# Mutating a nanobody against a putative pterin-4-alpha-carbinolamine dehydratase

The target, a putative pterin-4-alpha-carbinolamine dehydratase: MSAALISKDDLEVGLAQLPAWQSSGEPGVAAGASITRKVDAPSFLAGIGWVRRIAEVAEDADHHPDIDIRWRSLTFTLSTHSAGGLTRNDLDLAARIDEIVAG

The starting nanobody: QLQLQESGPGLVKPSETLSLTCTVSGGSSGPIIILDSWIRQPPGKGLEWIGHIFSGGSTHYNPSLKNRVTISVDTSKNQFSLKLSSVTAADTAVYYCARSVLFSPDSVSRGQGTLVTVSS

A model of the two together, with the target as the first chain:
């Protein structure tokens, strides 16, 4: 049951580990929430390279971000629609995105 | 189920190095993607991320602490550690370790926390 909403305590600890990500919901509330990160790539092609690698991780996990690309500015949004909010899968994919865009 | 326990001195003198170890037990074995983190909560404040290390060896640190932080892993003992150099009273906090096993049935887990006081 990996698609269950994340608990208040786990969300607080999880988001503390993801300082570049902003939650749309009230503190500690996973229901109805999403997380978003905006990051600028050093070039358009570098950003596309990040997106390619992130897409591979997402396919392997069967969990996918919304990706908005505005030239070198990338915005990733994560939520688990079937669960109605944030699950562990959202936080786990966010951590992999952070790893990829950091180098 | 993962269990994490912080250990280390609860009192550290100013200018010295704060050193903590997190011992992890339980959970799945084998080649999995692990994110090990240190987080702290200063008195009366929210949680502050110190840094983390991925199982592949990549480390990332809070920029405000970057030059003072080292996080390392000892896989043979299933431990990871924090060293924070040149401490001041501002580093007094409850320190937590946390482990996330990515895309695994294991849950995100954190320790109970350990108070470290920086004082003469």
């Amino acid at each position: 049951m990996s698609a269950a909403l994340i608990s208040k305590d786990d969300l607080e600890v999880g988001l503390a580990q993801l300082p570049a990500w902003q939650s749309s919901g009230e503190p500690g509330v996973a229901a109805g929430a999403s997380i978003t990160r905006k990051v600028d790539a050093p070039s358009f092609l570098a950003g596309i390279g990040w997106v390619r690698r992130i897409a591979e991780v997402a396919e392997d996990a069967d969990h996918h971000p919304d990706i908005d690309i505005r030239w070198r500015s990338l915005t990733f949004t994560l939520s688990t629609h079937s669960a109605g909010g944030l699950t562990r899968n959202d936080l786990d994919l966010a951590a992999r995105i952070d790893e990829i865009v950091a180098g | 189920q993962l269990q994490l326990q912080e250990s280390g001195p609860g009192l550290v003198k100013p200018s010295e190095t704060l050193s903590l170890t997190c011992t992890v037990s339980g959970g799945s074995s084998g080649p999995i993607i692990i994110l090990d983190s240190w987080i702290r909560q200063p008195p009366g404040k929210g949680l502050e991320w110190i840094g983390h290390i991925f199982s592949g060896g990549s480390t990332h640190y809070n920029p405000s602490l970057k030059n003072r932080v080292t996080i390392s892993v000892d896989t043979s003992k299933n431990q990871f550690s924090l060293k924070l150099s040149s401490v001041t009273a501002a580093d007094t906090a409850v320190y937590y370790c946390a482990r996330s096993v990515l895309f695994s049935p294991d849950s995100v887990s954190r320790g109970q926390g350990t108070l470290v006081t920086v004082s003469s």

Numbering runs sequentially along each chain, not by an antibody scheme. The site is mostly helical. Target V13, A16 and Q17, with loop residue P19, meet the binder's framework and part of CDR1. Target R88, D92, A95, R96 and E99 lie mainly under CDR3 and CDR2.

All structures and outcomes here are computed, and none has been checked by experiment. Each mutant is built on and compared with the working design, the best so far.

## 1. A98S and F103I

How would A98S with F103I change the interaction? It is predicted to weaken greatly. Binder F103 rests against target A61, D92 and L93, while binder A98 only grazes target V13 and Q17. The mutant cannot be placed reliably. Losing the aromatic ring is a plausible cause, but the two effects cannot be separated.

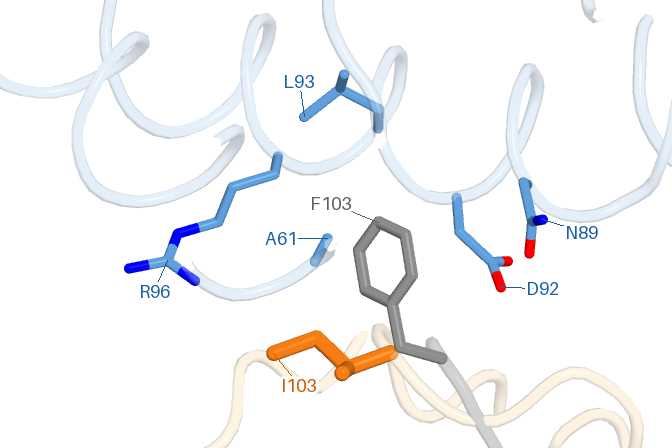
F103I near target A61, D92, L93 and R96, with the old side chain gray, the new one orange and target residues blue. Dashes in these pictures mark polar contacts in a single prediction; the text goes by what most predictions agree on, which may be fewer bonds.

## 2. A98E and S107A

With A98E and S107A, is binding tightened or loosened? Much loosened, the prediction says. Binder A98 sits by target V13 and Q17, and binder S107 skims target R88. No dependable complex emerges, perhaps because a charged glutamate fits poorly in an alanine's space.

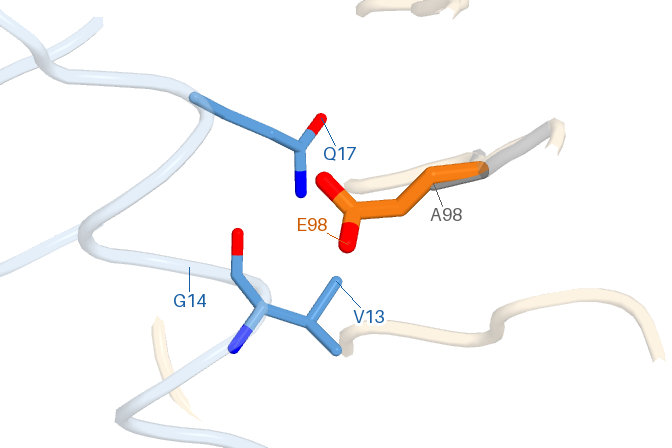
A98E overlaid on the working design's pose, near target V13, G14 and Q17.

## 3. L102D

Briefly, what does L102D do to binding? It severely impairs predicted binding. Binder L102 lies across target D92, A95 and R96, and the mutant has no convincing placement. Aspartate probably gives up hydrophobic contact while bringing a negative charge toward target D92.

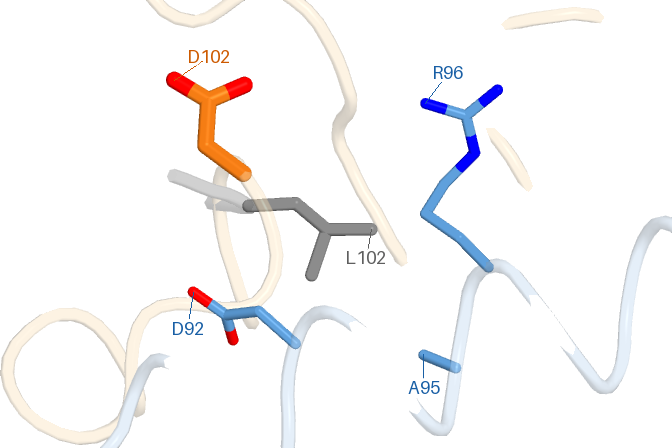
L102D overlaid on the working design's pose, near target D92, A95 and R96.

## 4. F54R and L102F

What would you expect from F54R with L102F? Expect much weaker binding. Binder F54 covers target A95 and E99, sharing A95 with binder L102. With both replaced, the binding geometry is uncertain. The new charge, the bulkier ring or both may disturb this shared patch.

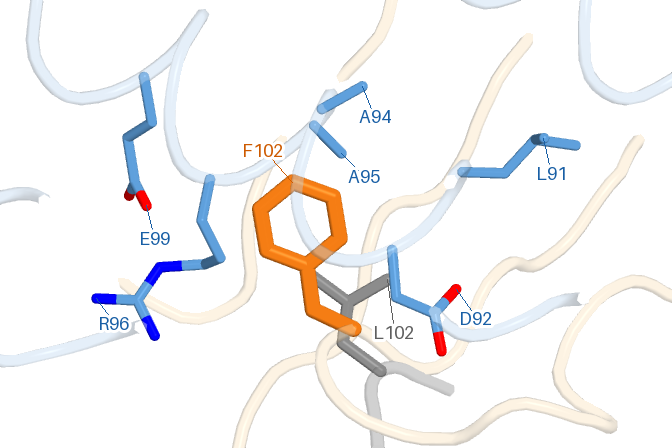
L102F overlaid on the working design's pose, near target D92, A95, R96 and E99.

## 5. S37T and S107W

How would S37T with S107W alter the interaction? The prediction is about the same, so neither is kept. Binder T37 preserves serine's hydrogen bond to target Q17. Binder W107 reaches well beyond the old serine, touching target I6, D10, R88 and L91 and hydrogen bonding to D92. A broader footprint need not make a better design.

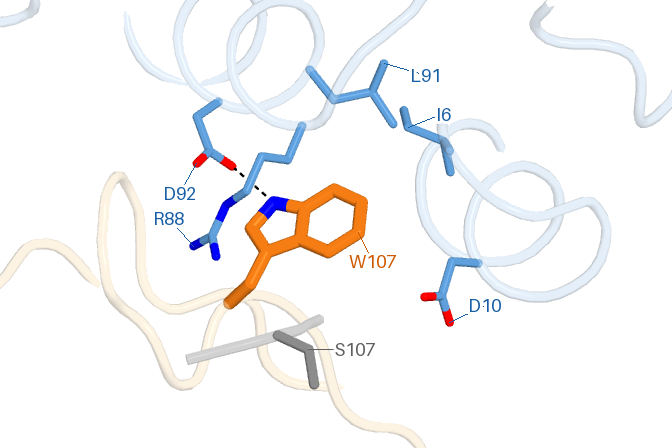
S107W near target I6, D10, R88, L91 and D92.

## 6. F54H

Does F54H tighten or loosen binding? Modelled binding loosens sharply. The mutant has no trustworthy position on the target. Histidine keeps a ring but is smaller and more polar, which suggests that target A95 and the carbon stem of E99 prefer a nonpolar partner.

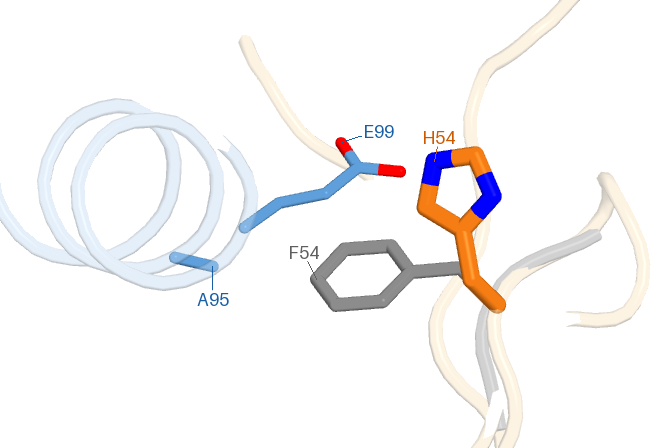
F54H overlaid on the working design's pose, near target A95 and E99.

## 7. L102Q and F103I

In short, what do L102Q and F103I do? They badly impair predicted binding. The original binder pair covers target A61, D92, L93, A95 and R96, whereas the mutant's placement is unresolved. Making one residue polar and removing the other's ring probably undermines this hydrophobic part of CDR3.

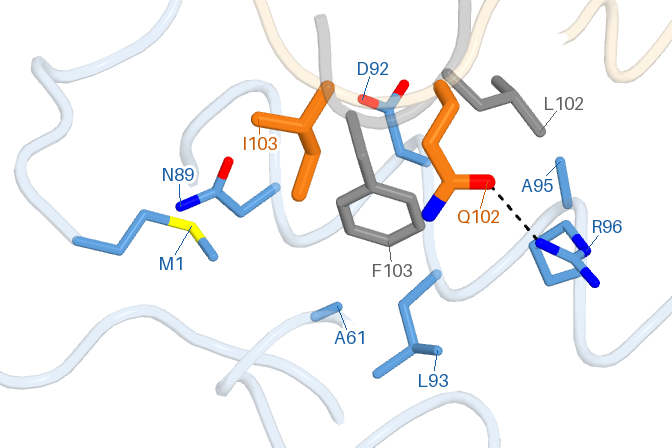
L102Q and F103I near target A61, D92, L93, A95 and R96.

## 8. H60Q

What should you expect from H60Q? Stronger binding is predicted, and this mutant becomes the working design. Histidine and glutamine both lean on target A102, so the contacts do not explain the gain.

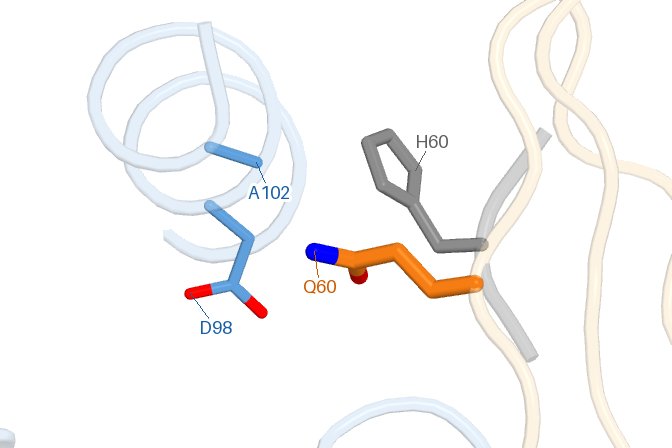
H60Q near target D98 and A102.

## 9. F54Y and F103L

How would F54Y with F103L affect the interaction? It is predicted to become far weaker. No reliable bound arrangement appears. Tyrosine adds a hydroxyl to the ring that meets target A95 and E99, and leucine removes the ring beside target A61 and D92. Either conservative-looking swap could be responsible.

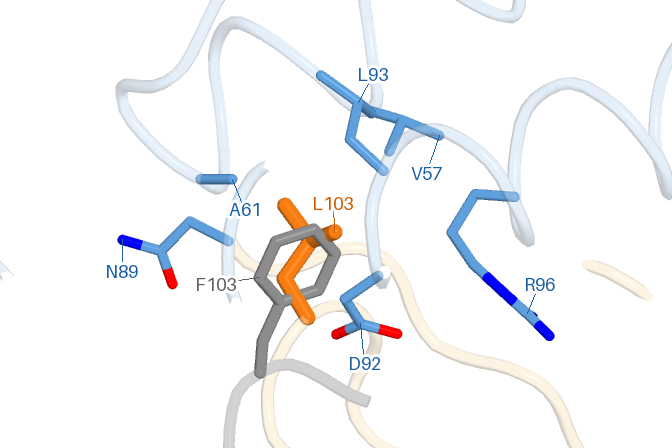
F103L near target V57, A61, D92, L93 and R96.

## 10. S100L

With S100L, is binding tightened or loosened? Greatly tightened in the model, and the mutation carries forward. Binder S100 hydrogen bonds to target Q17. Leucine trades that bond for light contact with target Q17, R88, L91, D92 and A95, probably filling a gap between the helices.

Elsewhere, binder H52 gains a hydrogen bond to the backbone of target Q17, binder F54 reaches target D98, and binder A98 settles against target Q17. Binder W49 loses touch with target A16.

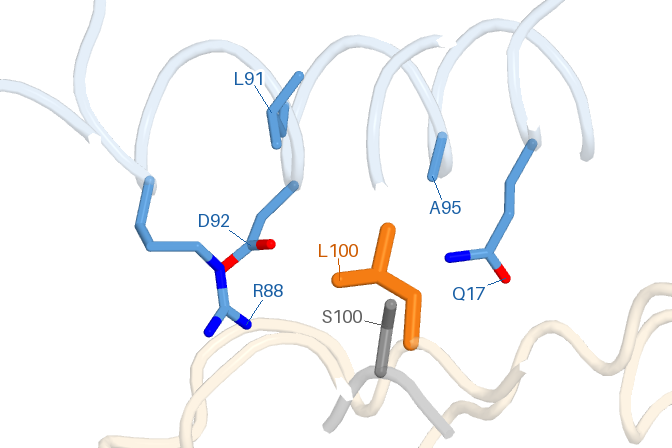
S100L near target Q17, R88, L91, D92 and A95.

## 11. I33V and F54M

Briefly, what follows from I33V and F54M? They impair predicted binding. The shorter binder V33 no longer holds target R96, and binder M54 keeps target E99 but loses A95 and D98. Binder H52's hydrogen bond also goes. New contacts from binder L35 to target Q17 and binder F103 to target R96 apparently do not compensate.

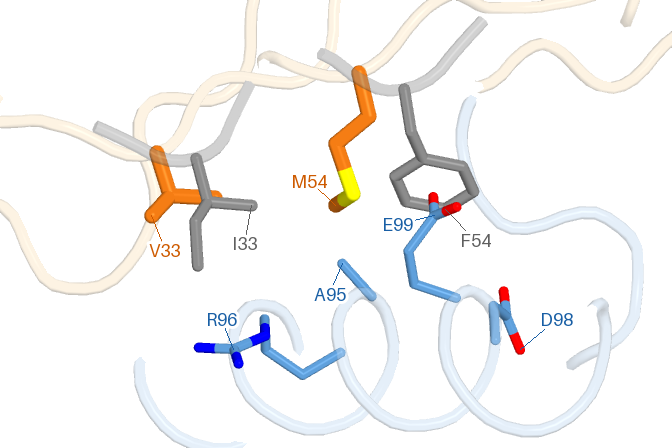
I33V and F54M near target A95, R96, D98 and E99.

## 12. H52Y and L100A

What would you expect from H52Y with L100A? Expect weaker binding. Binder Y52 lacks histidine's hydrogen bond to the target Q17 backbone, and binder A100 falls short of target L91, D92 and A95. The contacts that binder F54 and A98 gained with S100L vanish too, consistent with a gap reopening, though either mutation may contribute.

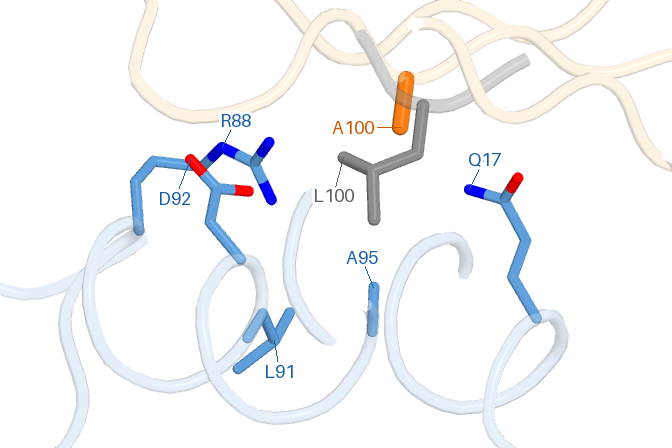
L100A near target Q17, R88, L91, D92 and A95.

## 13. L102R and S104Y

How would L102R with S104Y change the interaction? It would weaken substantially, by the computed result. Binder R102 puts a positive charge near target R96, and repulsion is a likely cost. Binder Y104 gains a backbone hydrogen bond to target R88, but binder V101 loses its own. Binder I33 and F103 also let go of target R96 and A61, respectively.

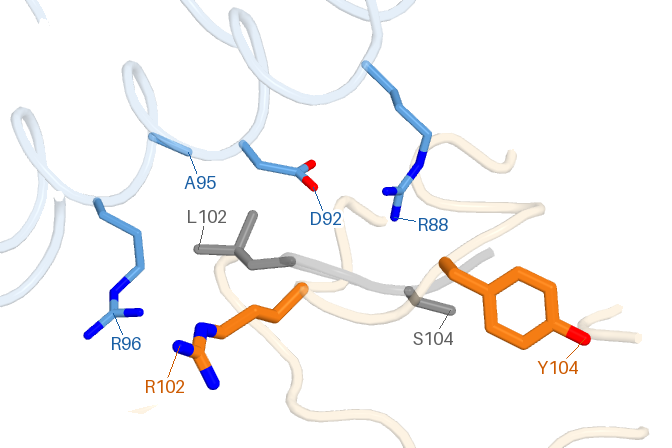
L102R and S104Y near target R88, D92, A95 and R96.

## 14. S37Q

Does S37Q tighten or loosen binding? Predicted binding is far looser. Binder S37 hydrogen bonds to target Q17, and the mutant cannot be positioned with confidence. Since threonine keeps that bond in mutant 5, glutamine is probably too long for a spot suited to a short hydroxyl side chain.

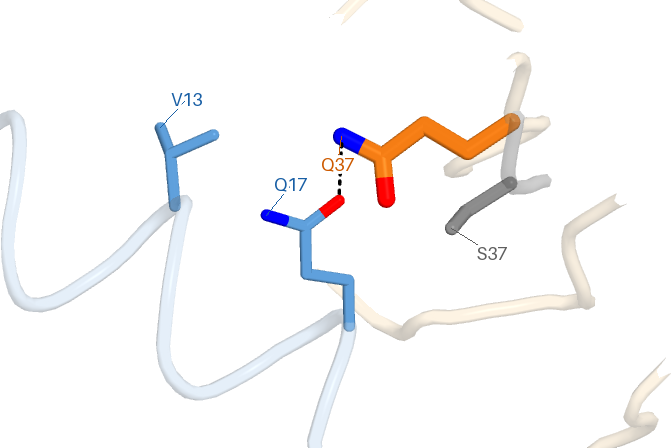
S37Q near target V13 and Q17.

## 15. F103Y and S107G

In brief, what do F103Y and S107G do? They improve predicted binding, and both join the working design. Binder Y103 retains contact with target A61 and D92, including the backbone hydrogen bond to D92, and adds R96. Binder G107 only brushes target R88, while binder D106 and V108 lose their contacts with it. The extended ring may help, but neither mutation is tested alone.

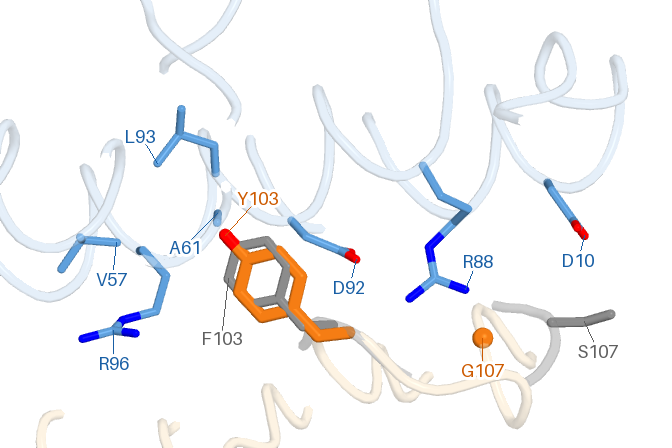
F103Y and S107G near target D10, A61, R88, D92 and R96.

## 16. L100S and G107Q

What should you expect from L100S with G107Q? Expect far weaker binding. The complex is no longer well defined. Serine removes the leucine lying between target Q17 and L91, undoing the favorable swap of mutant 10. That is a likely cause, although glutamine near target R88 may add to it.

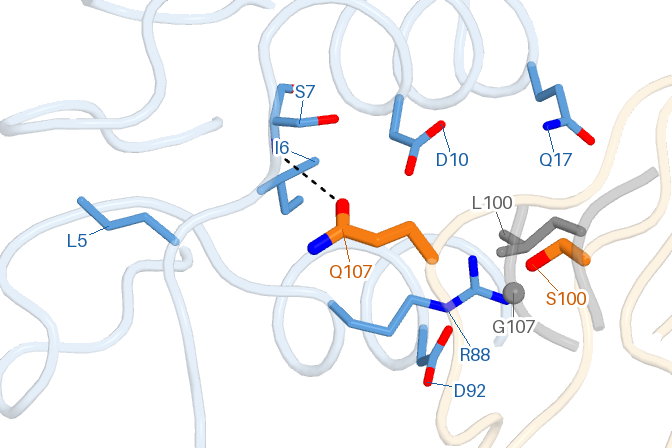
L100S and G107Q near target D10, Q17, R88 and D92.

## 17. G56S and S58I

How would G56S with S58I affect the interaction? It is predicted to strengthen, and both are kept. Binder S56 turns a glancing contact with target E99 into a hydrogen bond. Binder I58 lies against target A102 and G103, where serine hardly reaches A102. Either or both may secure CDR2 at this edge of the site.

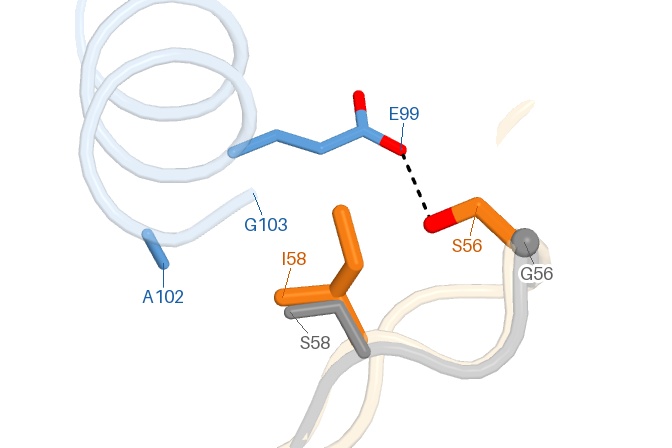
G56S and S58I near target E99, A102 and G103.

## 18. R99F

With R99F, is binding tightened or loosened? Greatly loosened in the model, so the working design stands. Both side chains merely graze target Q17, so direct contact explains little. Binder I33, W49 and F54 lose target R96, Q17 and A95, respectively, while binder I34 and L35 gain contacts. The arginine may help hold the binder's loops in shape.

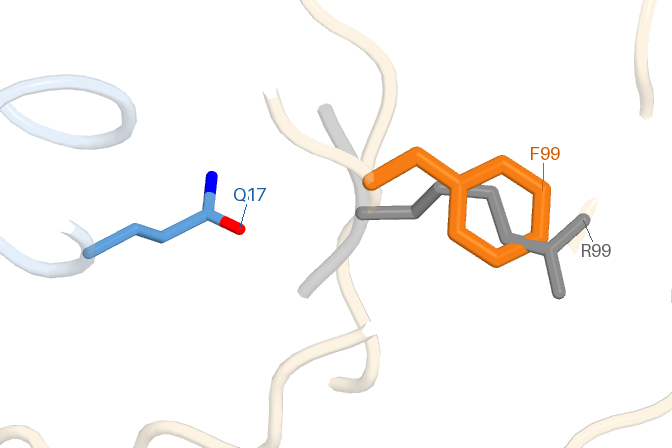
R99F near target Q17.

## What this target wants

The best design is mutant 17, carrying G56S, S58I, H60Q, S100L, F103Y and S107G. It has a confidently modelled interface and is predicted to bind far better than the start.

Its sequence: QLQLQESGPGLVKPSETLSLTCTVSGGSSGPIIILDSWIRQPPGKGLEWIGHIFSSGITQYNPSLKNRVTISVDTSKNQFSLKLSSVTAADTAVYYCARLVLYSPDGVSRGQGTLVTVSS

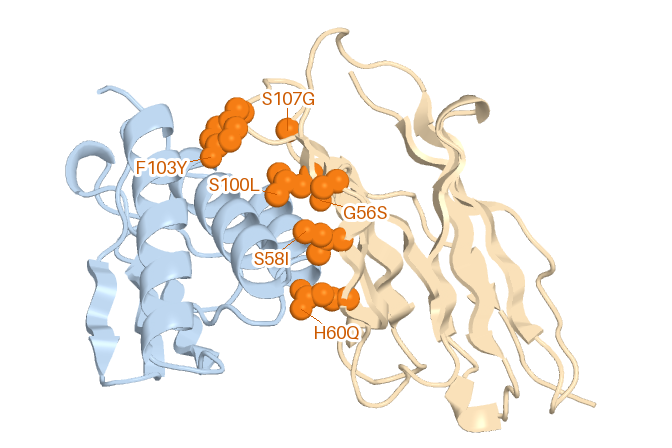
The final complex, with the target pale blue, the binder pale orange and side chains that differ from the start as orange spheres.

The predictions favor a hydrophobic CDR3 along the target helix spanning R88 to R96. Binder L100, against target L91, is the clearest single gain. Binder position 102 favors leucine over target D92, A95 and R96, and position 103 appears to want an aromatic ring beside target A61. From CDR2, binder F54 continues this cover over target A95, D98 and E99.

Around that core, the predictions favor well-placed polar groups: serine or threonine at binder 37 and histidine at 52 for target Q17, and glutamine at binder 60. Binder S56 and I58 help as a pair near the target's C terminus, as do Y103 and G107 in CDR3.

They argue against charge at binder 102, a more polar residue at 54, a long side chain at 37, a small one at 100 and phenylalanine in place of R99. Some of these preferences rest on paired mutations, and all await experiment.